Engineer: The target is the HPr family phosphocarrier protein from uncultured Blautia sp., with this sequence: MISKHIKFNSVEEITEFVNMMSRQGYNADLSRGSFIVDAKSILGVIALGLGQIIRMDIYLDKQATAYDVEQTFTKYYA
Our minibinder, the first template, reads: SKKEIKLLKKYAKEAFESIEESIEDMAEEDPEEIRRRIQELRLAEEKLKEAVKENPDDKELVKLLKRARKLLKKLIALQ

Co-folded model of the target and the binder:
């Protein structure tokens, strides 16, 4: 499991993130406070909101490495 | 923001429609999808409550909030 903090500064970033996450074979959870949502759910991620520090927990599959996650999602790191 | 509310409305409508169309299949074939949708609806409900509070004259937000609550009750009953 890889954990990172992320933040979305626009609705365009949210849609871009969900699209990219949905193309991955691995799964991830986004959480803020007591809320936890599937990172592949566009409604869930929108509901977490803009400008908030969000925890991303990625559950790697056998095909992906920590390096792959870093290359894909570093633009969202908070 | 106005963009955030617009996006919330768009994707809430799409998600709620998708849930309504698939609810019978979820009940019989995919109980884990029921759990995932309940989590999504709980967060959507909280966000819609905040949006209604900040935009009390927005009838569409009020309708979406009521719709979310109805779907939550239906999905919880299927567990």
């Amino acid at each position: 499991m890889i954990s990172k903090h992320i933040k979305f500064n626009s609705v365009e970033e949210i849609t871009e993130f969900v699209n990219m996450m949905s193309r991955q074979g691995y799964n991830a959870d986004l959480s803020r406070g007591s809320f936890i949502v599937d990172a592949k759910s566009i409604l869930g991620v929108i509901a977490l909101g803009l400008g908030q520090i969000i925890r991303m927990d990625i559950y790697l599959d056998k095909q992906a490495t920590a390096y792959d996650v870093e290359q894909t999602f570093t633009k969202y790191y908070a | 923001s106005k963009k955030e509310i617009k996006l919330l409305k768009k994707y809430a409508k799409e998600a709620f429609e998708s849930i309504e169309e698939s609810i019978e299949d979820m009940a019989e074939e995919d109980p884990e999808e029921i759990r995932r949708r309940i989590q999504e609806l709980r967060l959507a409900e909280e966000k819609l409550k905040e949006a209604v509070k900040e935009n009390p004259d927005d009838k569409e937000l009020v309708k979406l909030l009521k719709r979310a609550r109805k779907l939550l009750k239906k999905l919880i009953a299927l567990q």
Structures and binding effects alike are computed here, and no experiment has tested them. The first mutation is Y11L, in the binder's helix 1. What does Y11 do, and how does the mutant fare?

Analyst: Y11 lies against the target's I42 and I46. The mutant is far less likely to bind, by the model, which finds no dependable placement for it, so there are no new contacts to read. Leucine is still greasy, but it lacks both the aromatic ring and the hydroxyl, and that loss is the probable reason. The template stays as it is.

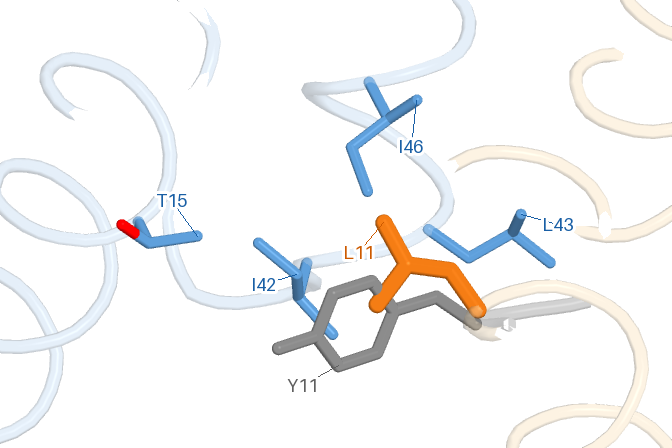
Y11L, laid onto the template's pose, with the old side chain in gray, the new one in orange and the target's T15, I42, L43 and I46 in blue. In every panel, a dashed line is a polar contact in that particular model; the description keeps to bonds found in a majority of the models.

Engineer: Now helix 2 of the binder, with K47N. What is the lysine touching?

Analyst: The target's A47, a small residue in a helix. By the model, this mutant too is far less likely to bind, and its docked position is uncertain. Asparagine is polar but shorter than lysine and carries no positive charge. Losing that charge may matter, although the template shows no charged partner for K47 on the target. The mutation is dropped.

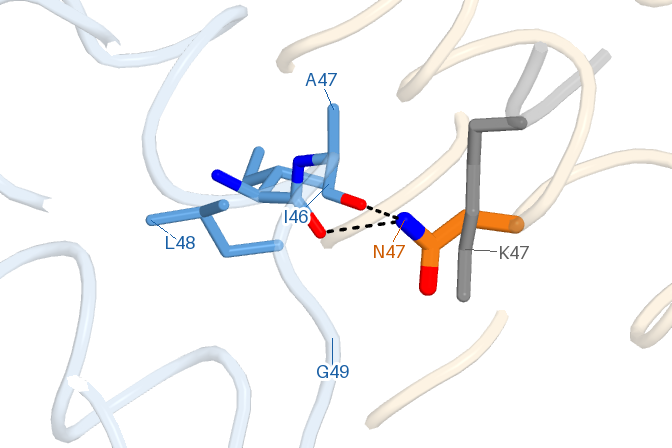
K47N, with the target's I46, A47, L48 and G49.

Engineer: L43F puts an aromatic ring in the middle of helix 2. What does the binder's L43 meet?

Analyst: It has the broadest set of contacts in the template: the target's F35 and V37 on a strand, plus G44, A47 and L48. With phenylalanine there, the mutant is much less likely to bind, by the model, and no convincing pose emerges. The new side chain is just as greasy but bulkier, so the likely problem is size. We keep leucine for now.

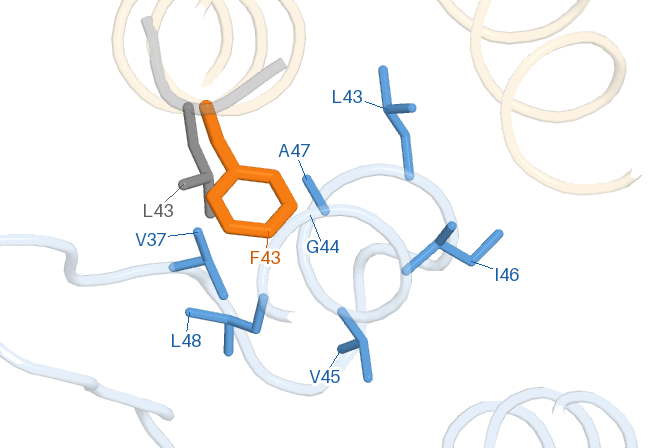
L43F, laid onto the template's pose, with the target's V37, L43, G44, V45, I46, A47 and L48.

Engineer: A44V is one position along. Alanine has only a methyl group to offer; what does it touch, and what does valine do?

Analyst: A44 touches the target's L43. The mutant is more likely to bind, by the model, and becomes the new template. V44 meets the same leucine, probably with more greasy surface. Around it, the binder's E40 shifts its packing from the target's L43 to G44, A15 loses its contact with the target's L43, and the binder's L43 no longer reaches V37. The predicted gain therefore doesn't come from a larger number of contacts.

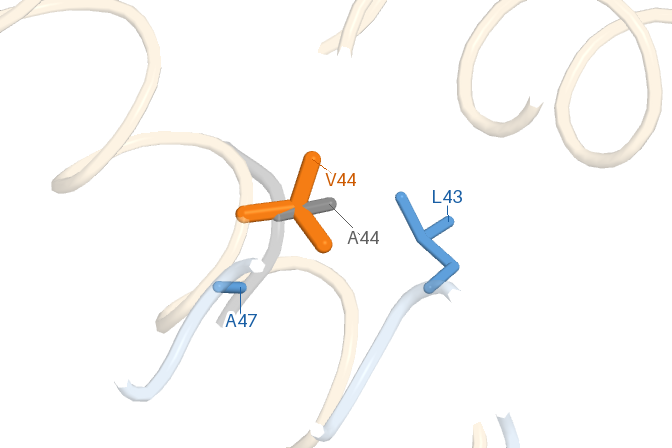
A44V, with the target's L43 and A47.

Engineer: With V44 carried forward, consider E40P. What is the glutamate's role?

Analyst: E40, in helix 2, hydrogen-bonds to the target's S41 and rests on G44. The model rates the mutant far less likely to bind and can't place it reliably. Proline has no acidic group to replace glutamate's, and it fits poorly within a helix, so either fault could be to blame. E40 stays.

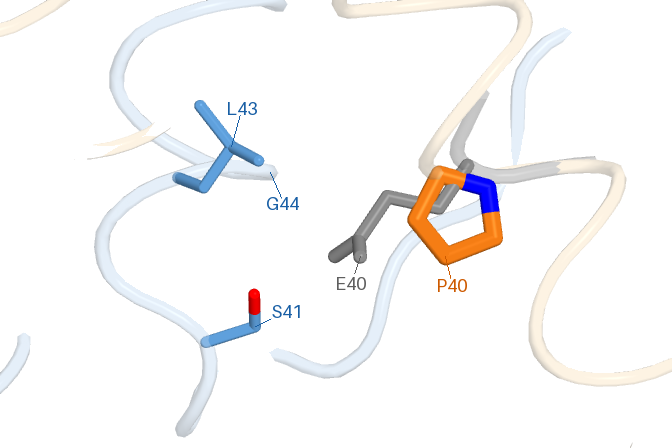
E40P, laid onto the template's pose, with the target's S41, L43 and G44.

Engineer: Back to position 11 with Y11F, which keeps the ring and removes only the hydroxyl. What does the tyrosine touch now?

Analyst: The target's I42, L43 and I46, all greasy. Even so, the mutant is far less likely to bind, by the model, with no firm pose. The ring alone evidently isn't enough in these predictions, which suggests that the hydroxyl matters. How it helps is unclear, since no hydrogen bond from Y11 to the target is seen. The template is unchanged.

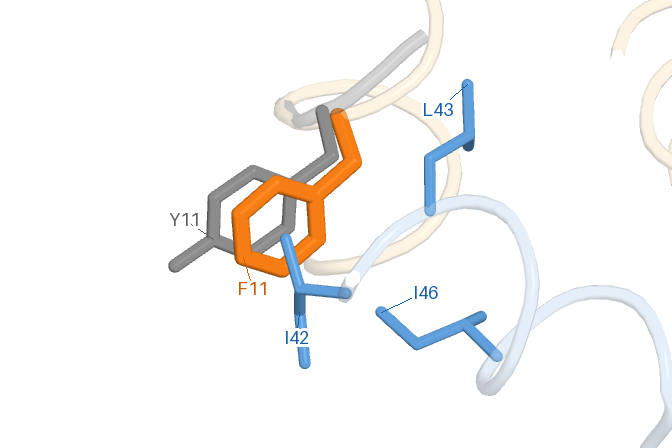
Y11F, laid onto the template's pose, with the target's I42, L43 and I46.

Engineer: L43Y offers a ring with a polar end. What would it replace?

Analyst: The binder's L43 now packs against the target's F35, A47 and L48. By the model, the tyrosine mutant is much less likely to bind, and its position can't be pinned down. Like phenylalanine, tyrosine is larger than leucine, and the added hydroxyl doesn't rescue it. Bulk remains the simplest explanation. Leucine stays.

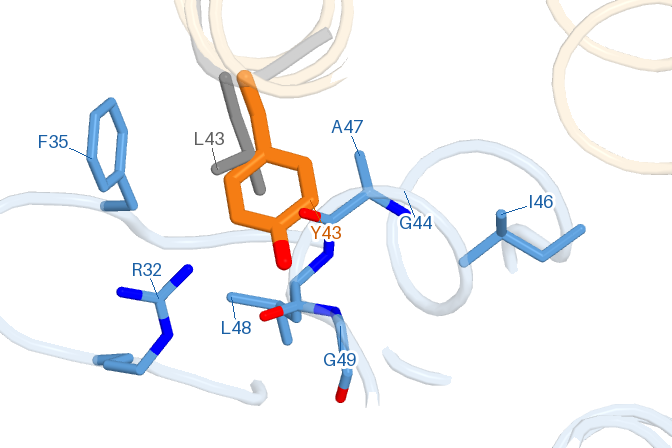
L43Y, laid onto the template's pose, with the target's R32, F35, G44, I46, A47, L48 and G49.

Engineer: E40L exchanges the acid for a greasy side chain that suits a helix. What is at stake?

Analyst: The same hydrogen bond to the target's S41, and the packing on G44. The mutant is far less likely to bind, by the model, and no clear pose comes out. Leucine can't make that hydrogen bond with its side chain, which fits the proline result as well. The mutation is not kept.

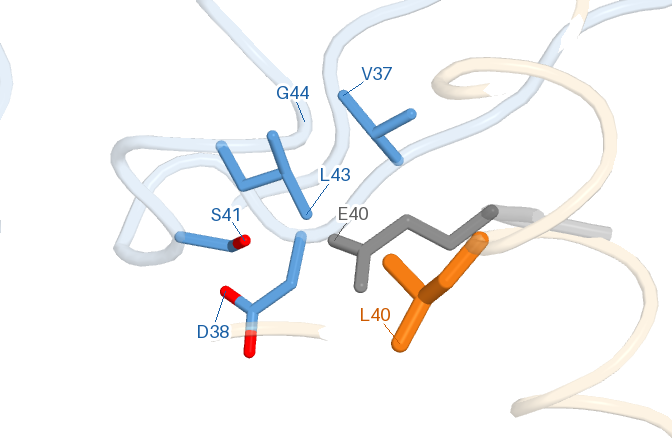
E40L, laid onto the template's pose, with the target's V37, D38, S41, L43 and G44.

Engineer: L43A goes the other way in size, cutting the side chain down to a methyl. The leucine touches the target's F35, A47 and L48; what becomes of that?

Analyst: The mutant is more likely to bind, by the model, so it becomes the template, now carrying L43A/A44V. A43 keeps only the contact with F35, while the neighboring R42 of the binder gains one with that same phenylalanine. A smaller side chain may leave room for the arginine, and this agrees with the poor showing of the two larger rings.

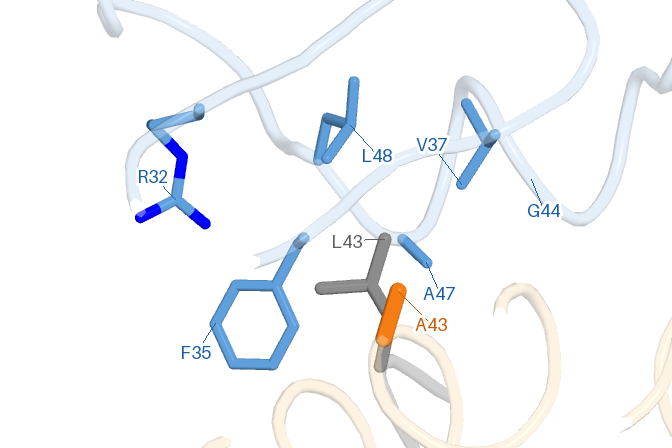
L43A, with the target's R32, F35, V37, G44, A47 and L48.

Engineer: K47L gives position 47 a greasy side chain. Does the lysine still sit on the target's A47?

Analyst: It does. The mutant is far less likely to bind, by the model, and its pose isn't trustworthy. Leucine could in principle suit an alanine, but it gives up the positive charge, as asparagine does. The contacts alone don't show why that charge would count. K47 remains.

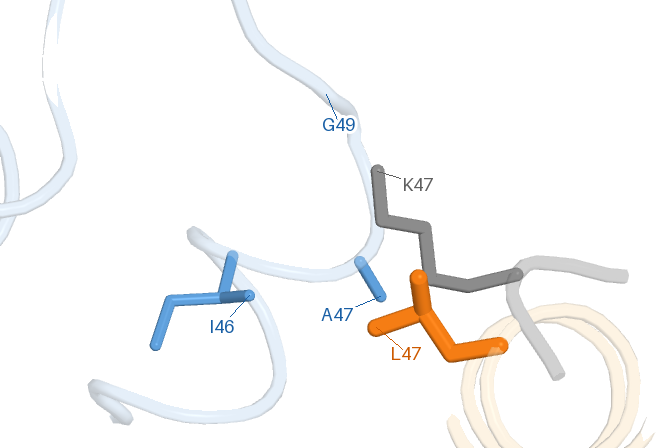
K47L, with the target's I46, A47 and G49.

Engineer: In helix 1, L7F enlarges a leucine. What does L7 contact?

Analyst: The target's V11, in a helix. By the model, the phenylalanine mutant is much less likely to bind, with no settled arrangement. Greasiness is retained, so the larger, flat ring probably suits this spot poorly. The template keeps L7.

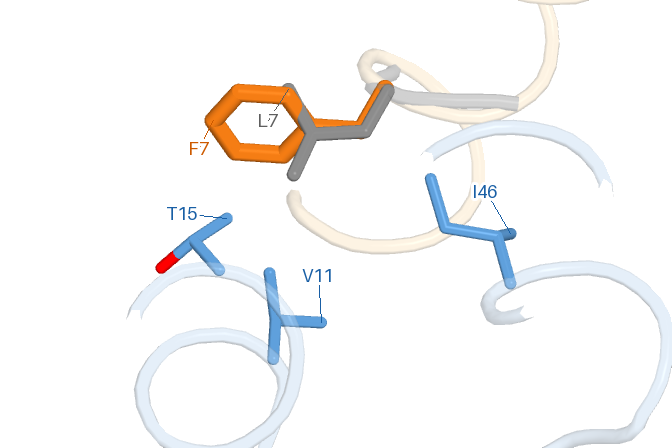
L7F, laid onto the template's pose, with the target's V11, T15 and I46.

Engineer: L8I is subtler: the same atoms, branched differently. What does L8 touch?

Analyst: The target's I46. The mutant is far less likely to bind, by the model, despite the small change. I8 still meets I46, but the binder's R42 loses its contact with F35. That loss is on the other helix, and one contact hardly accounts for so large a drop; the shape of the side chain may matter, but the cause is open. L8 stays.

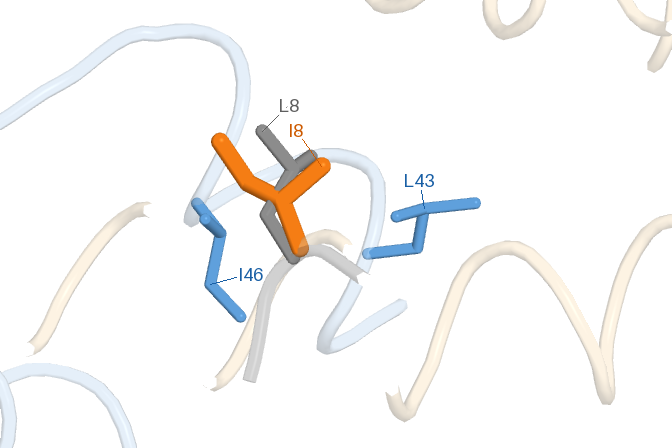
L8I, with the target's L43 and I46.

Engineer: K47V tries a shorter greasy side chain against the target's A47. How does that compare with lysine?

Analyst: Badly: the mutant is far less likely to bind, by the model, again without a dependable pose. Asparagine, leucine and valine differ in size and polarity, but all three lack lysine's positive charge. That shared loss is the most economical inference. The mutation is set aside.

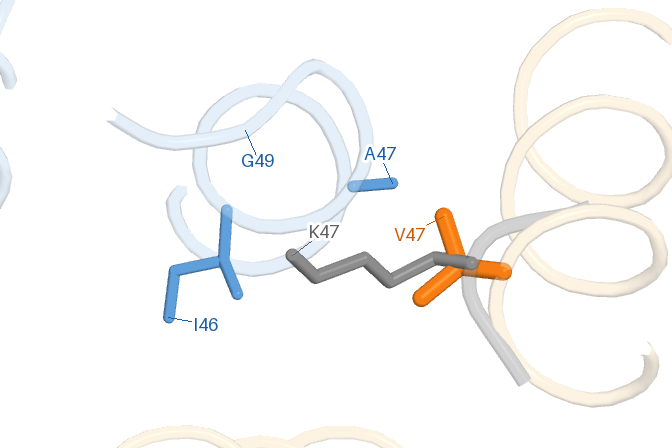
K47V, with the target's I46, A47 and G49.

Engineer: L7M swaps leucine for a more flexible greasy side chain facing the target's V11. Does that serve?

Analyst: No. The model considers the mutant much less likely to bind and gives no reliable placement. Methionine is greasy and unbranched, so greasiness alone doesn't seem to satisfy this position; leucine's compact shape may be what fits. L7 is retained.

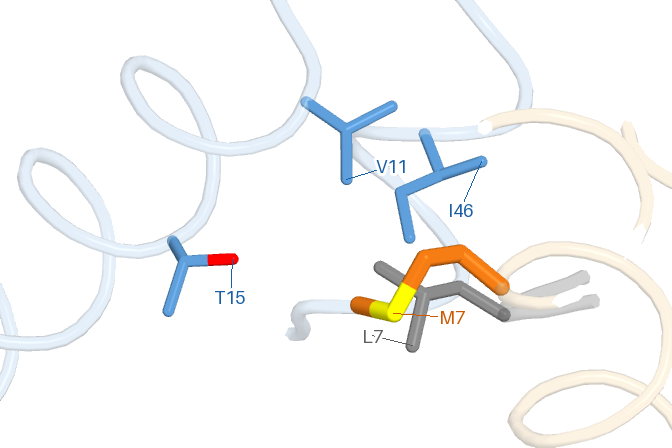
L7M, laid onto the template's pose, with the target's V11, T15 and I46.

Engineer: E46I replaces an acid in helix 2 with a greasy residue. What is E46 resting on?

Analyst: The target's F35. Isoleucine might look like a natural partner for it, yet the mutant is far less likely to bind, by the model, and the pose is unclear. The mutation removes a negative charge, but no polar contact from E46 to the target is seen, so the contacts leave the result unexplained. E46 stays.

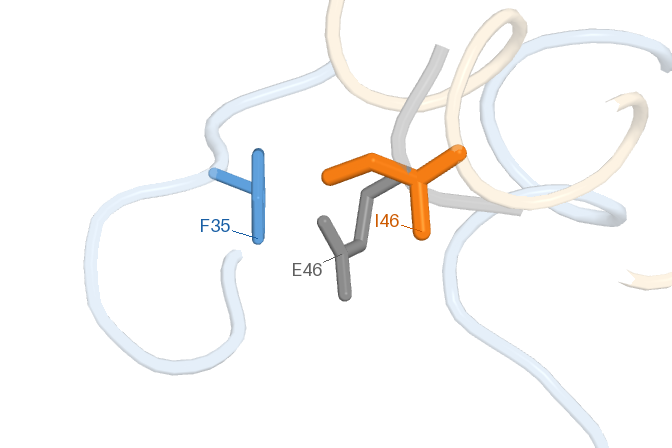
E46I, with the target's F35.

Engineer: A15S adds a hydroxyl in helix 1. Is A15 close to the target at all?

Analyst: Only at the fringe, grazing the target's L43. The mutant is more likely to bind, by the model, and becomes the template, with A15S/L43A/A44V in place. S15 has the same marginal contact, while the binder's K3 gains packing on V11. Serine is small and polar, which may suit an edge position, but the contacts don't really explain the gain.

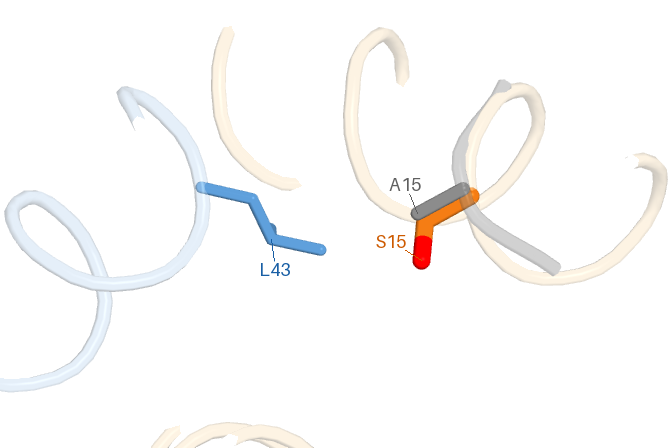
A15S, with the target's L43.

Engineer: E4M trades a charge for a long greasy side chain near the start of helix 1. What does E4 touch?

Analyst: The target's V11 and L50. This mutant is about as likely to bind as the template, by the model, so the template stands. M4 keeps both contacts and adds I46. The extra greasy contact may simply offset whatever the glutamate contributes.

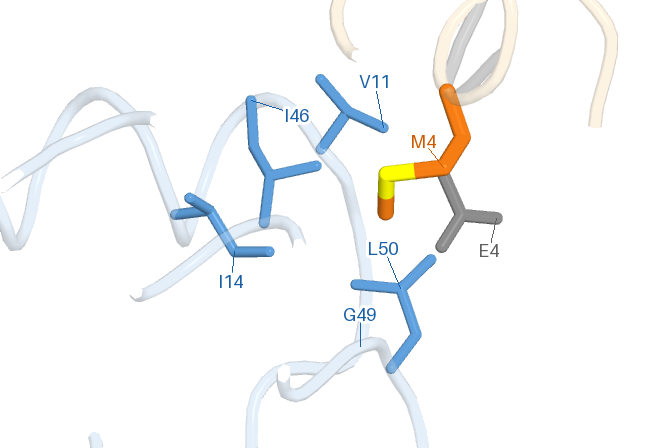
E4M, with the target's V11, I14, I46, G49 and L50.

Engineer: Which design comes out best, then?

Analyst: The template carrying A15S/L43A/A44V. It is far more likely to bind than the starting design, by the model, and its predicted interface is confident. Its sequence: SKKEIKLLKKYAKESFESIEESIEDMAEEDPEEIRRRIQELRAVEEKLKEAVKENPDDKELVKLLKRARKLLKKLIALQ

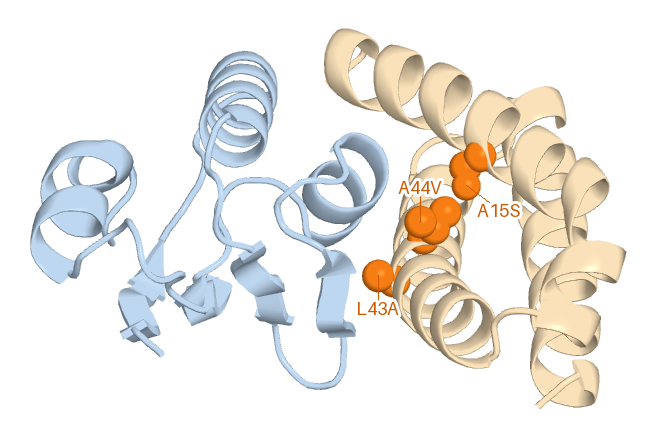
The whole final complex, with the target in pale blue, the binder in pale orange and the side chains that differ from the start as orange spheres.

Engineer: What does this target want from a binder?

Analyst: The predictions favor two helices. On helix 1, greasy side chains cover the target's V11, I42, L43 and I46: leucine at 7 and 8, where the alternatives tried do poorly, and tyrosine at 11, with both ring and hydroxyl. K3 pairs with the target's E12 in a salt bridge, though no mutation tests it. Position 4 tolerates glutamate or methionine.

On helix 2, the predictions favor an acid at 40 to hydrogen-bond with S41, a small residue at 43 beside F35, and valine at 44 against the target's L43. R42 hydrogen-bonds to S34 and packs on F35, but it is likewise untested. Lysine at 47 and glutamate at 46 are best left alone, even though their contacts don't say why.

What to avoid is bulk at 43, loss of the acid at 40, and the assumption that a greasier side chain always helps: it fails at 40, 46 and 47. Serine at 15 is favored too, for reasons that remain uncertain.